# Nanobody design against bacterial acetyl-CoA synthetase

Target, bacterial acetyl-CoA synthetase (possibly a single domain): MPDAEIKGVLVQEMITGGKEIILGMSRDPQFGPLLMFGLGGIYIEILKDVSFRIAPIGLNEAEEMIQEIRSFPLLKGARGERPVDINTVVDNILRLSQLVTDFPEIIEMDINPLIVFPEGGGTIALDARMTIL

Starting nanobody, numbered sequentially rather than by an antibody scheme: DVQLQASGGGSVQAGGSLRLSCVASQNLTRFAIMGWYRQVPGSQRERVALIFKEKISYAGSVEGRFTISRDNAKNSIYLQMNNLKPEDSAVYYCRALGFKIYWGQGTQVTVSS

Structure prediction before any mutation:
Amino acid sequence: MPDAEIKGVLVQEMITGGKEIILGMSRDPQFGPLLMFGLGGIYIEILKDVSFRIAPIGLNEAEEMIQEIRSFPLLKGARGERPVDINTVVDNILRLSQLVTDFPEIIEMDINPLIVFPEGGGTIALDARMTIL
Amino acid sequence: DVQLQASGGGSVQAGGSLRLSCVASQNLTRFAIMGWYRQVPGSQRERVALIFKEKISYAGSVEGRFTISRDNAKNSIYLQMNNLKPEDSAVYYCRALGFKIYWGQGTQVTVSS
Repeated sequence: MPDAEIKGVLVQEMITGGKEIILGMSRDPQFGPLLMFGLGGIYIEILKDVSFRIAPIGLNEAEEMIQEIRSFPLLKGARGERPVDINTVVDNILRLSQLVTDFPEIIEMDINPLIVFPEGGGTIALDARMTIL
Repeated sequence: DVQLQASGGGSVQAGGSLRLSCVASQNLTRFAIMGWYRQVPGSQRERVALIFKEKISYAGSVEGRFTISRDNAKNSIYLQMNNLKPEDSAVYYCRALGFKIYWGQGTQVTVSS
């Protein structure tokens, strides 16, 4: 327990240069796995700028899900910033979609924060939570 | 802040029709599943109709009689209730699932025999 706490804090403090995003899933009794995507911080907490899909989804839906949020231009780079690694975010969404489709006992999942780096840099999950029945 | 305003309730005789409206204070595209629940005193709220994009789910007791629809341009969802029965009498609540669950205030529907 102390080692996990220490490791988690240290990783978060060392991470720079990426943008914070959030991936979530909540299983709806009627429609099945509802996926959520958004930017962290004020974009989700204050602006509630999120998009949704019902899993399973394919490549086109994952790409559309990312592009639908109003803050999407920040992921393409603003004020001279490089675009983030959107392809890896797409892959992360597709893998989450497959996971929750394959394992119905997962009723909630939250990857928050998920840090996405500039193109080619991939992503790193700093925290993930899962509720299983 | 998100606000949902439900309207269109009232009294009607059995066999009649009513149309409920729910207007959101924000663009509907920020919500996933939206719909209607109803509650009689002493009971839990029960699902009536839910909509997400083109997917729709009805409670068995209302299927064929009620129709849910969504109008993004008006930030609204609707519940057309036909062939109303006394057991449809309840307070009807609009619900939207977005970042969290949002509820409107209820609108009373009373169906007399």

All structures here are computed models, and the binding outcomes are predictions drawn from them rather than measurements.

## The CDR loops and the target's charged residues

Step 1 pairs changes in CDR1 and CDR2, R30Q/K53Y, and ranks worse than the starting design. Originally, binder Arg30 rests against target Lys48, and binder Lys53 against target Arg53. The variant cannot be placed reliably on the target, so its contacts offer no explanation. The starting design remains the current lead.

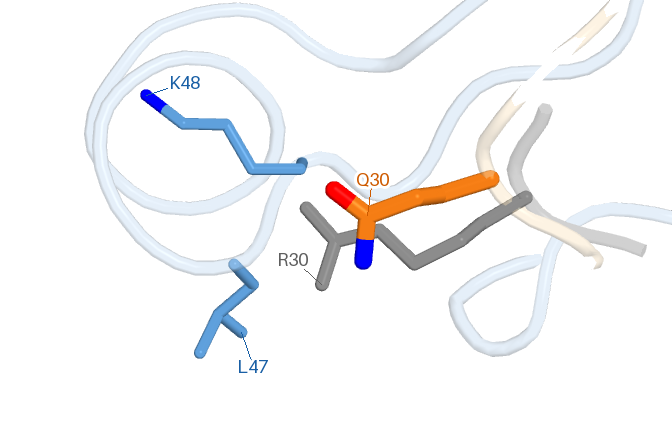
R30Q near target Leu47 and Lys48, with the old side chain gray, the new one orange and target residues blue. Throughout, dashed lines are the polar contacts of just the one model drawn; a bond that most other predictions lack is treated as absent in the text.

Step 2, L97K in CDR3, is predicted to strengthen binding and gives a new current lead. Binder Leu97 lay against target Leu34, whereas lysine forms a salt bridge with target Asp28. Nearby, binder Phe99 trades target Lys48 for Met36. Pairing with an acidic side chain appears to be worth more here than the old hydrophobic contact.

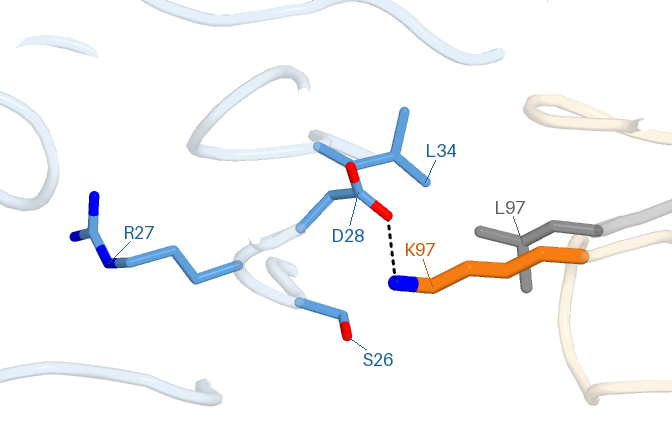
L97K with target Ser26, Arg27, Asp28 and Leu34.

In step 3, R30N, predicted affinity rises, and the change is kept. In the current lead, binder Arg30 sat close to target Arg70, positive beside positive. Asparagine preserves the contact with target Lys48 and hydrogen bonds to Arg70, probably turning a repulsion into a favorable polar interaction.

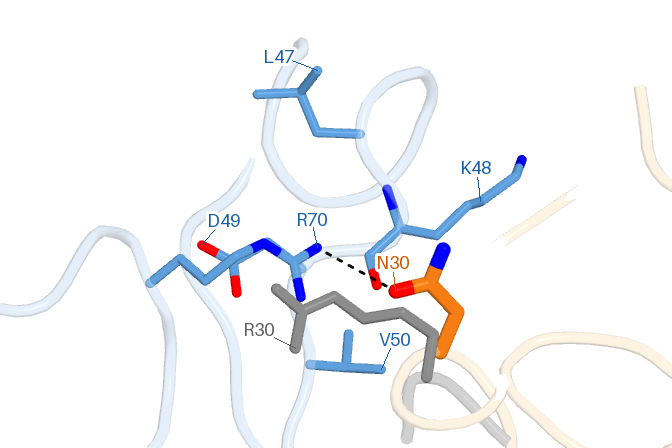
R30N with target Lys48, Asp49 and Arg70.

Step 4, K53R, leaves predicted binding about the same and is not kept. Like lysine, the binder's new arginine lies against target Arg53, so two positive charges remain side by side.

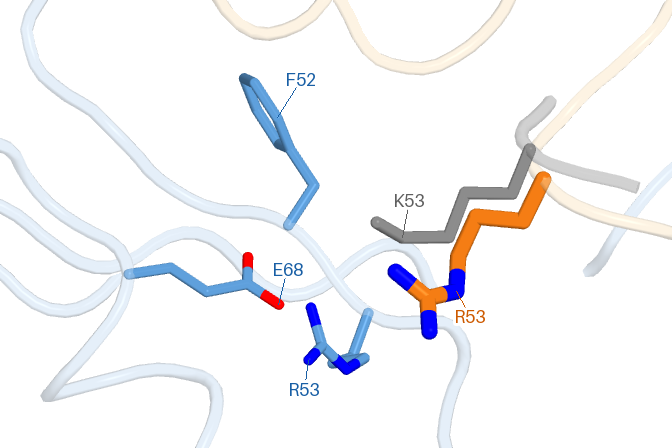
K53R with target Phe52, Arg53 and Glu68.

## Around the target's strands and Lys48 loop

With F99W in CDR3, step 5 ranks better and becomes the current lead. Binder Phe99 touched target Met36 and Ile44; tryptophan keeps both and also reaches Ile22 and Val50. Its larger ring system likely covers this hydrophobic patch more completely.

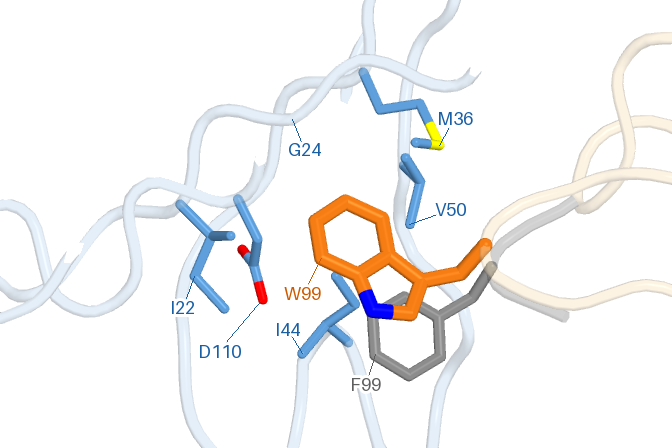
F99W with target Ile22, Met36, Ile44 and Val50.

Step 6 repeats K53R on this new background, and predicted affinity holds steady. Either side chain puts a positive charge near target Arg53, and the binder retains Lys53.

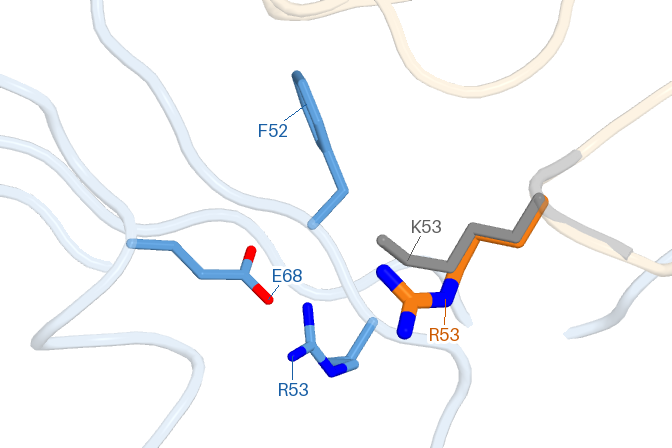
K53R beside target Phe52, Arg53 and Glu68.

Step 7 makes G98F in CDR3, and predicted binding is far weaker. Binder Gly98 only grazed target Met36 and Phe52, while phenylalanine presses against target Lys48, Val50 and Phe52. Binder Ile33 and Lys55 gain contacts too, but binder Asn30 loses target Lys48 and Arg70, and binder Ala32 leaves target Leu34. The ring seems to make room for itself at the expense of CDR1, and glycine stays.

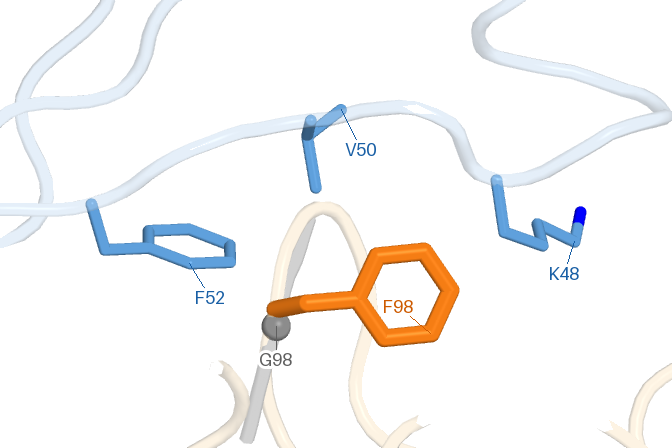
G98F with target Lys48, Val50 and Phe52.

Step 8, N30S/S57D, is predicted to strengthen binding, and both changes carry forward. In CDR1, Ser30 replaces asparagine's contacts with a hydrogen bond to the backbone of target Lys48. In CDR2, Asp57 lies against target Gln30 and Phe31, though the hydrogen bonds to Gln30 from binder Ser57 and Arg47 disappear. Neither change is tested alone, so the gain belongs to the pair.

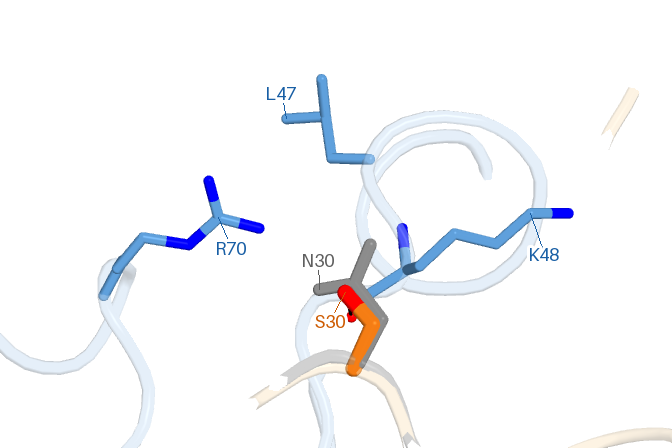
N30S with target Leu47, Lys48 and Arg70.

In step 9, Y102L at the end of CDR3, predicted affinity falls. Binder Tyr102 only brushed target Lys48, and leucine makes no lasting contact. However, Lys48 loses its salt bridge with binder Asp1 and its contact with binder Gln26, which a new salt bridge from binder Lys53 to target Glu68 apparently cannot offset. Tyrosine, which is retained, may help position its neighbors.

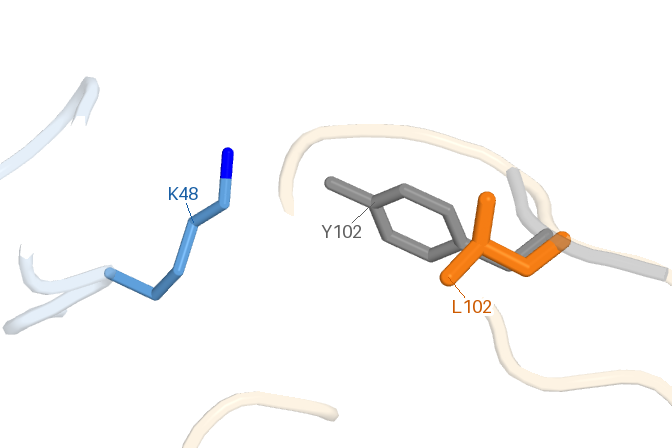
Y102L with target Lys48.

Step 10, G98L, ranks far worse and is dropped. Leucine meets target Lys48 and Phe52 where glycine made only slight contact, and binder Phe31 settles against target Val50 and Phe52. Meanwhile, binder Ser30 loses its hydrogen bond, and binder Ala32 loses target Leu34 and Phe52. Aromatic and aliphatic replacements both disturb CDR1, suggesting that space is tight or that the loop needs glycine's backbone freedom.

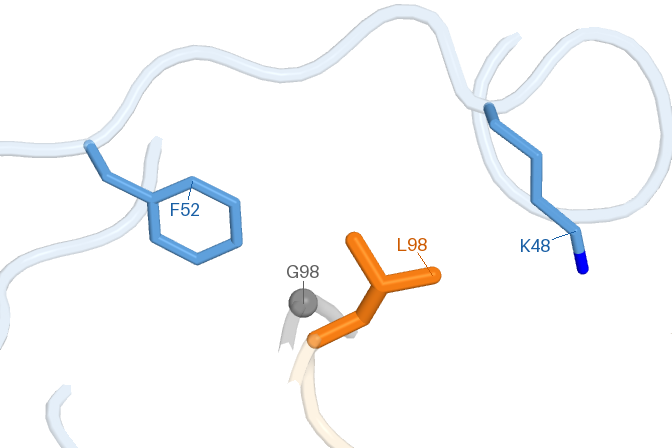
G98L with target Lys48 and Phe52.

## CDR1 and CDR2 at the target's phenylalanines

Step 11, F31Y/I51E, is predicted to weaken binding and is set aside. Before and after, binder position 31 merely skims target Phe52, and binder position 51 skims target Phe31. The contacts do not explain the loss, although a charge at the normally inward-facing position 51 could unsettle the nanobody.

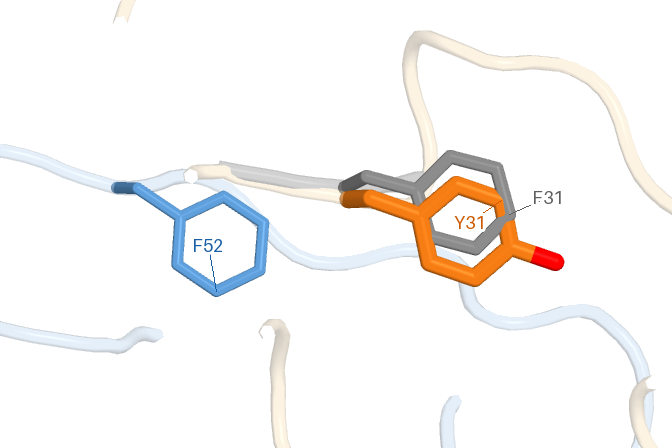
F31Y with target Phe52.

Step 12, S30A, ranks level with the current lead, which keeps serine. Alanine gives up the hydrogen bond to the backbone of target Lys48 and makes only glancing contact with Lys48, Val50 and Phe52. That bond therefore seems to contribute little by itself.

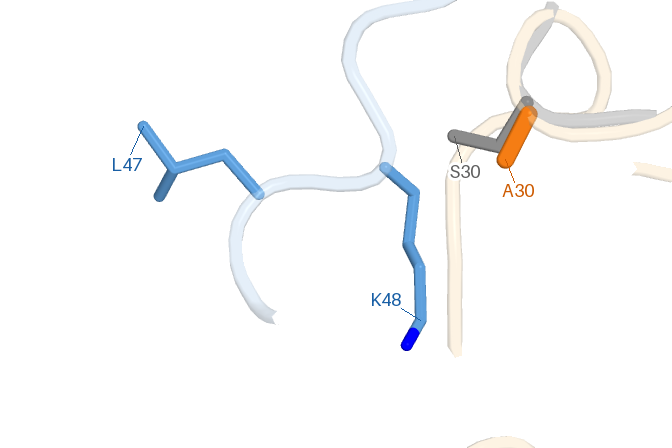
S30A with target Leu47 and Lys48.

With K53Q in step 13, predicted binding is essentially unchanged, so lysine stays. Glutamine removes the positive charge beside target Arg53, but hardly reaches that residue or target Phe52. Reduced repulsion may balance lost packing, or the position may simply matter little.

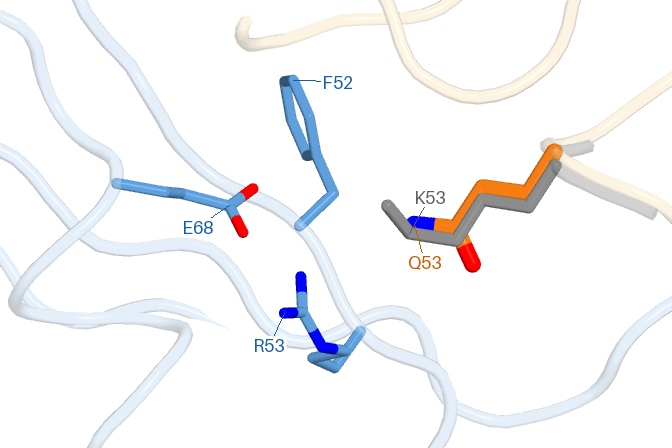
K53Q with target Phe52, Arg53 and Glu68.

Step 14 introduces A32F in CDR1, and predicted affinity falls sharply. Binder Ala32 fitted against target Leu34 and Phe52, but phenylalanine keeps only Phe52. Binder Ser30 loses its hydrogen bond, while binder Ile33 and Trp99 pick up target Leu34 and Val50, respectively. The ring is probably too large for the site, and the change is discarded.

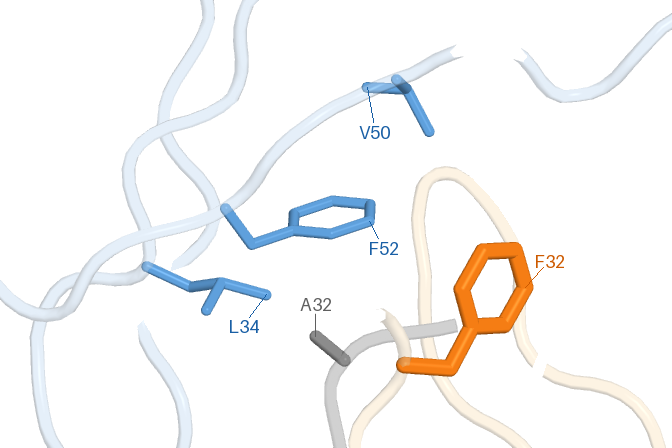
A32F with target Leu34, Val50 and Phe52.

Step 15, F31W/A32G, makes no appreciable difference to predicted binding and is not adopted. Binder Trp31 stays as marginal to target Phe52 as phenylalanine was, and Gly32 gives up alanine's packing. Possibly in compensation, binder Ile33 reaches target Leu34, and binder Lys97 hydrogen bonds to the backbone of target Arg27. At least in this pairing, a smaller residue at position 32 is tolerated.

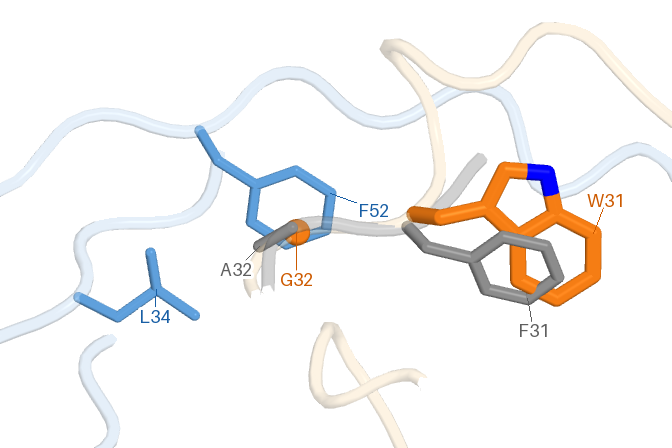
F31W/A32G with target Leu34 and Phe52.

In step 16, I33F/L50F across CDR1 and CDR2, predicted binding is much weaker, and the current lead stands. Binder Phe33 adds target Leu34 to isoleucine's contacts with Asp28 and Phe31, while binder Phe50 keeps target Phe31 but loses Gln30. Despite some new contacts elsewhere, binder Phe52 comes off target Phe31, and the salt bridge from binder Lys97 to target Asp28 breaks. Crowding is a plausible cause, though either ring could be responsible.

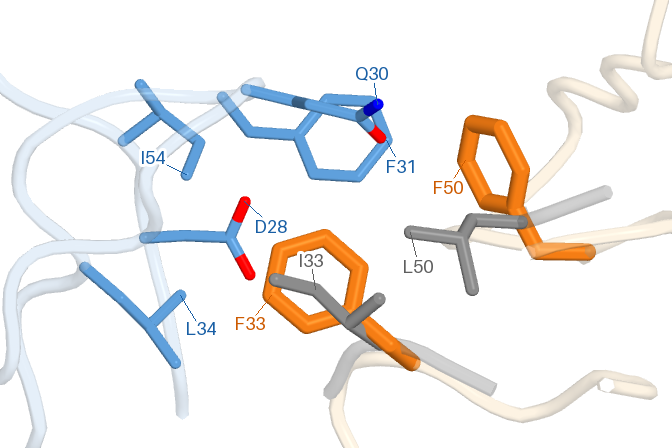
I33F/L50F with target Asp28, Gln30, Phe31 and Leu34.

Step 17, A32W, ranks far worse and is not kept. Tryptophan retains only target Phe52 of alanine's partners. Binder Phe31 gains target Glu68, but binder Ser30 loses its hydrogen bond and binder Asp57 leaves target Phe31. As with phenylalanine, bulk here appears to disrupt the surrounding fit.

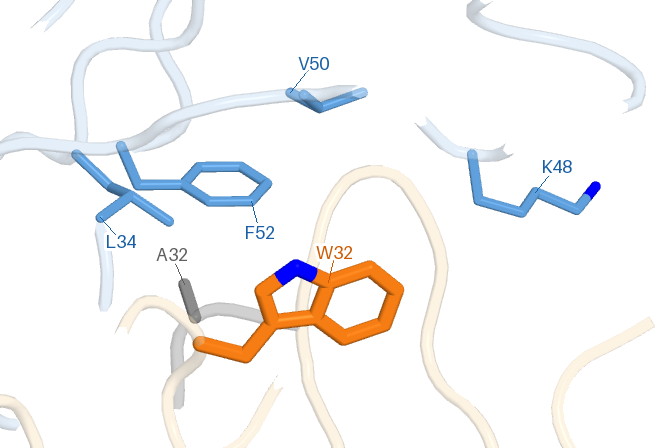
A32W with target Leu34, Lys48, Val50 and Phe52.

## The whole interface

The best design comes from step 8. It carries R30S/S57D/L97K/F99W relative to the start, has a confidently modeled interface and is predicted to bind far more strongly.

Final nanobody: DVQLQASGGGSVQAGGSLRLSCVASQNLTSFAIMGWYRQVPGSQRERVALIFKEKIDYAGSVEGRFTISRDNAKNSIYLQMNNLKPEDSAVYYCRAKGWKIYWGQGTQVTVSS

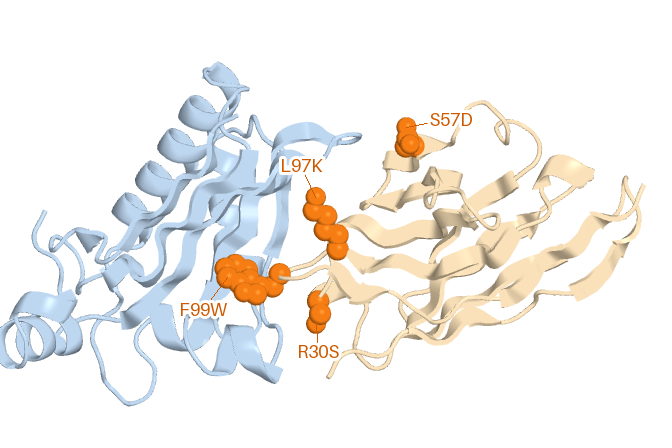
The final complex, with the target pale blue, the binder pale orange and side chains that differ from the start as orange spheres.

In CDR3, the predictions favor lysine at binder position 97 to pair with target Asp28, and a large aromatic, tryptophan, at 99 to cover target Ile22, Met36 and Ile44. Binder Ala32, Ile33, Leu50 and Phe52 supply hydrophobic packing across target Phe31, Leu34 and Phe52. Binder position 30 does well with a small, neutral side chain, while Asp57 is supported only together with Ser30. Position 53 accepts lysine, arginine or glutamine about equally. Tyr102 is worth keeping, perhaps because it supports the salt bridge from binder Asp1 to target Lys48.

The predictions argue against bulky residues at binder positions 32 and 98, and against phenylalanines at 33 and 50 together; R30Q/K53Y and F31Y/I51E also fare poorly. Added size is favored where it extends the existing fit, as at 99, and disfavored where new contacts displace those of neighboring residues.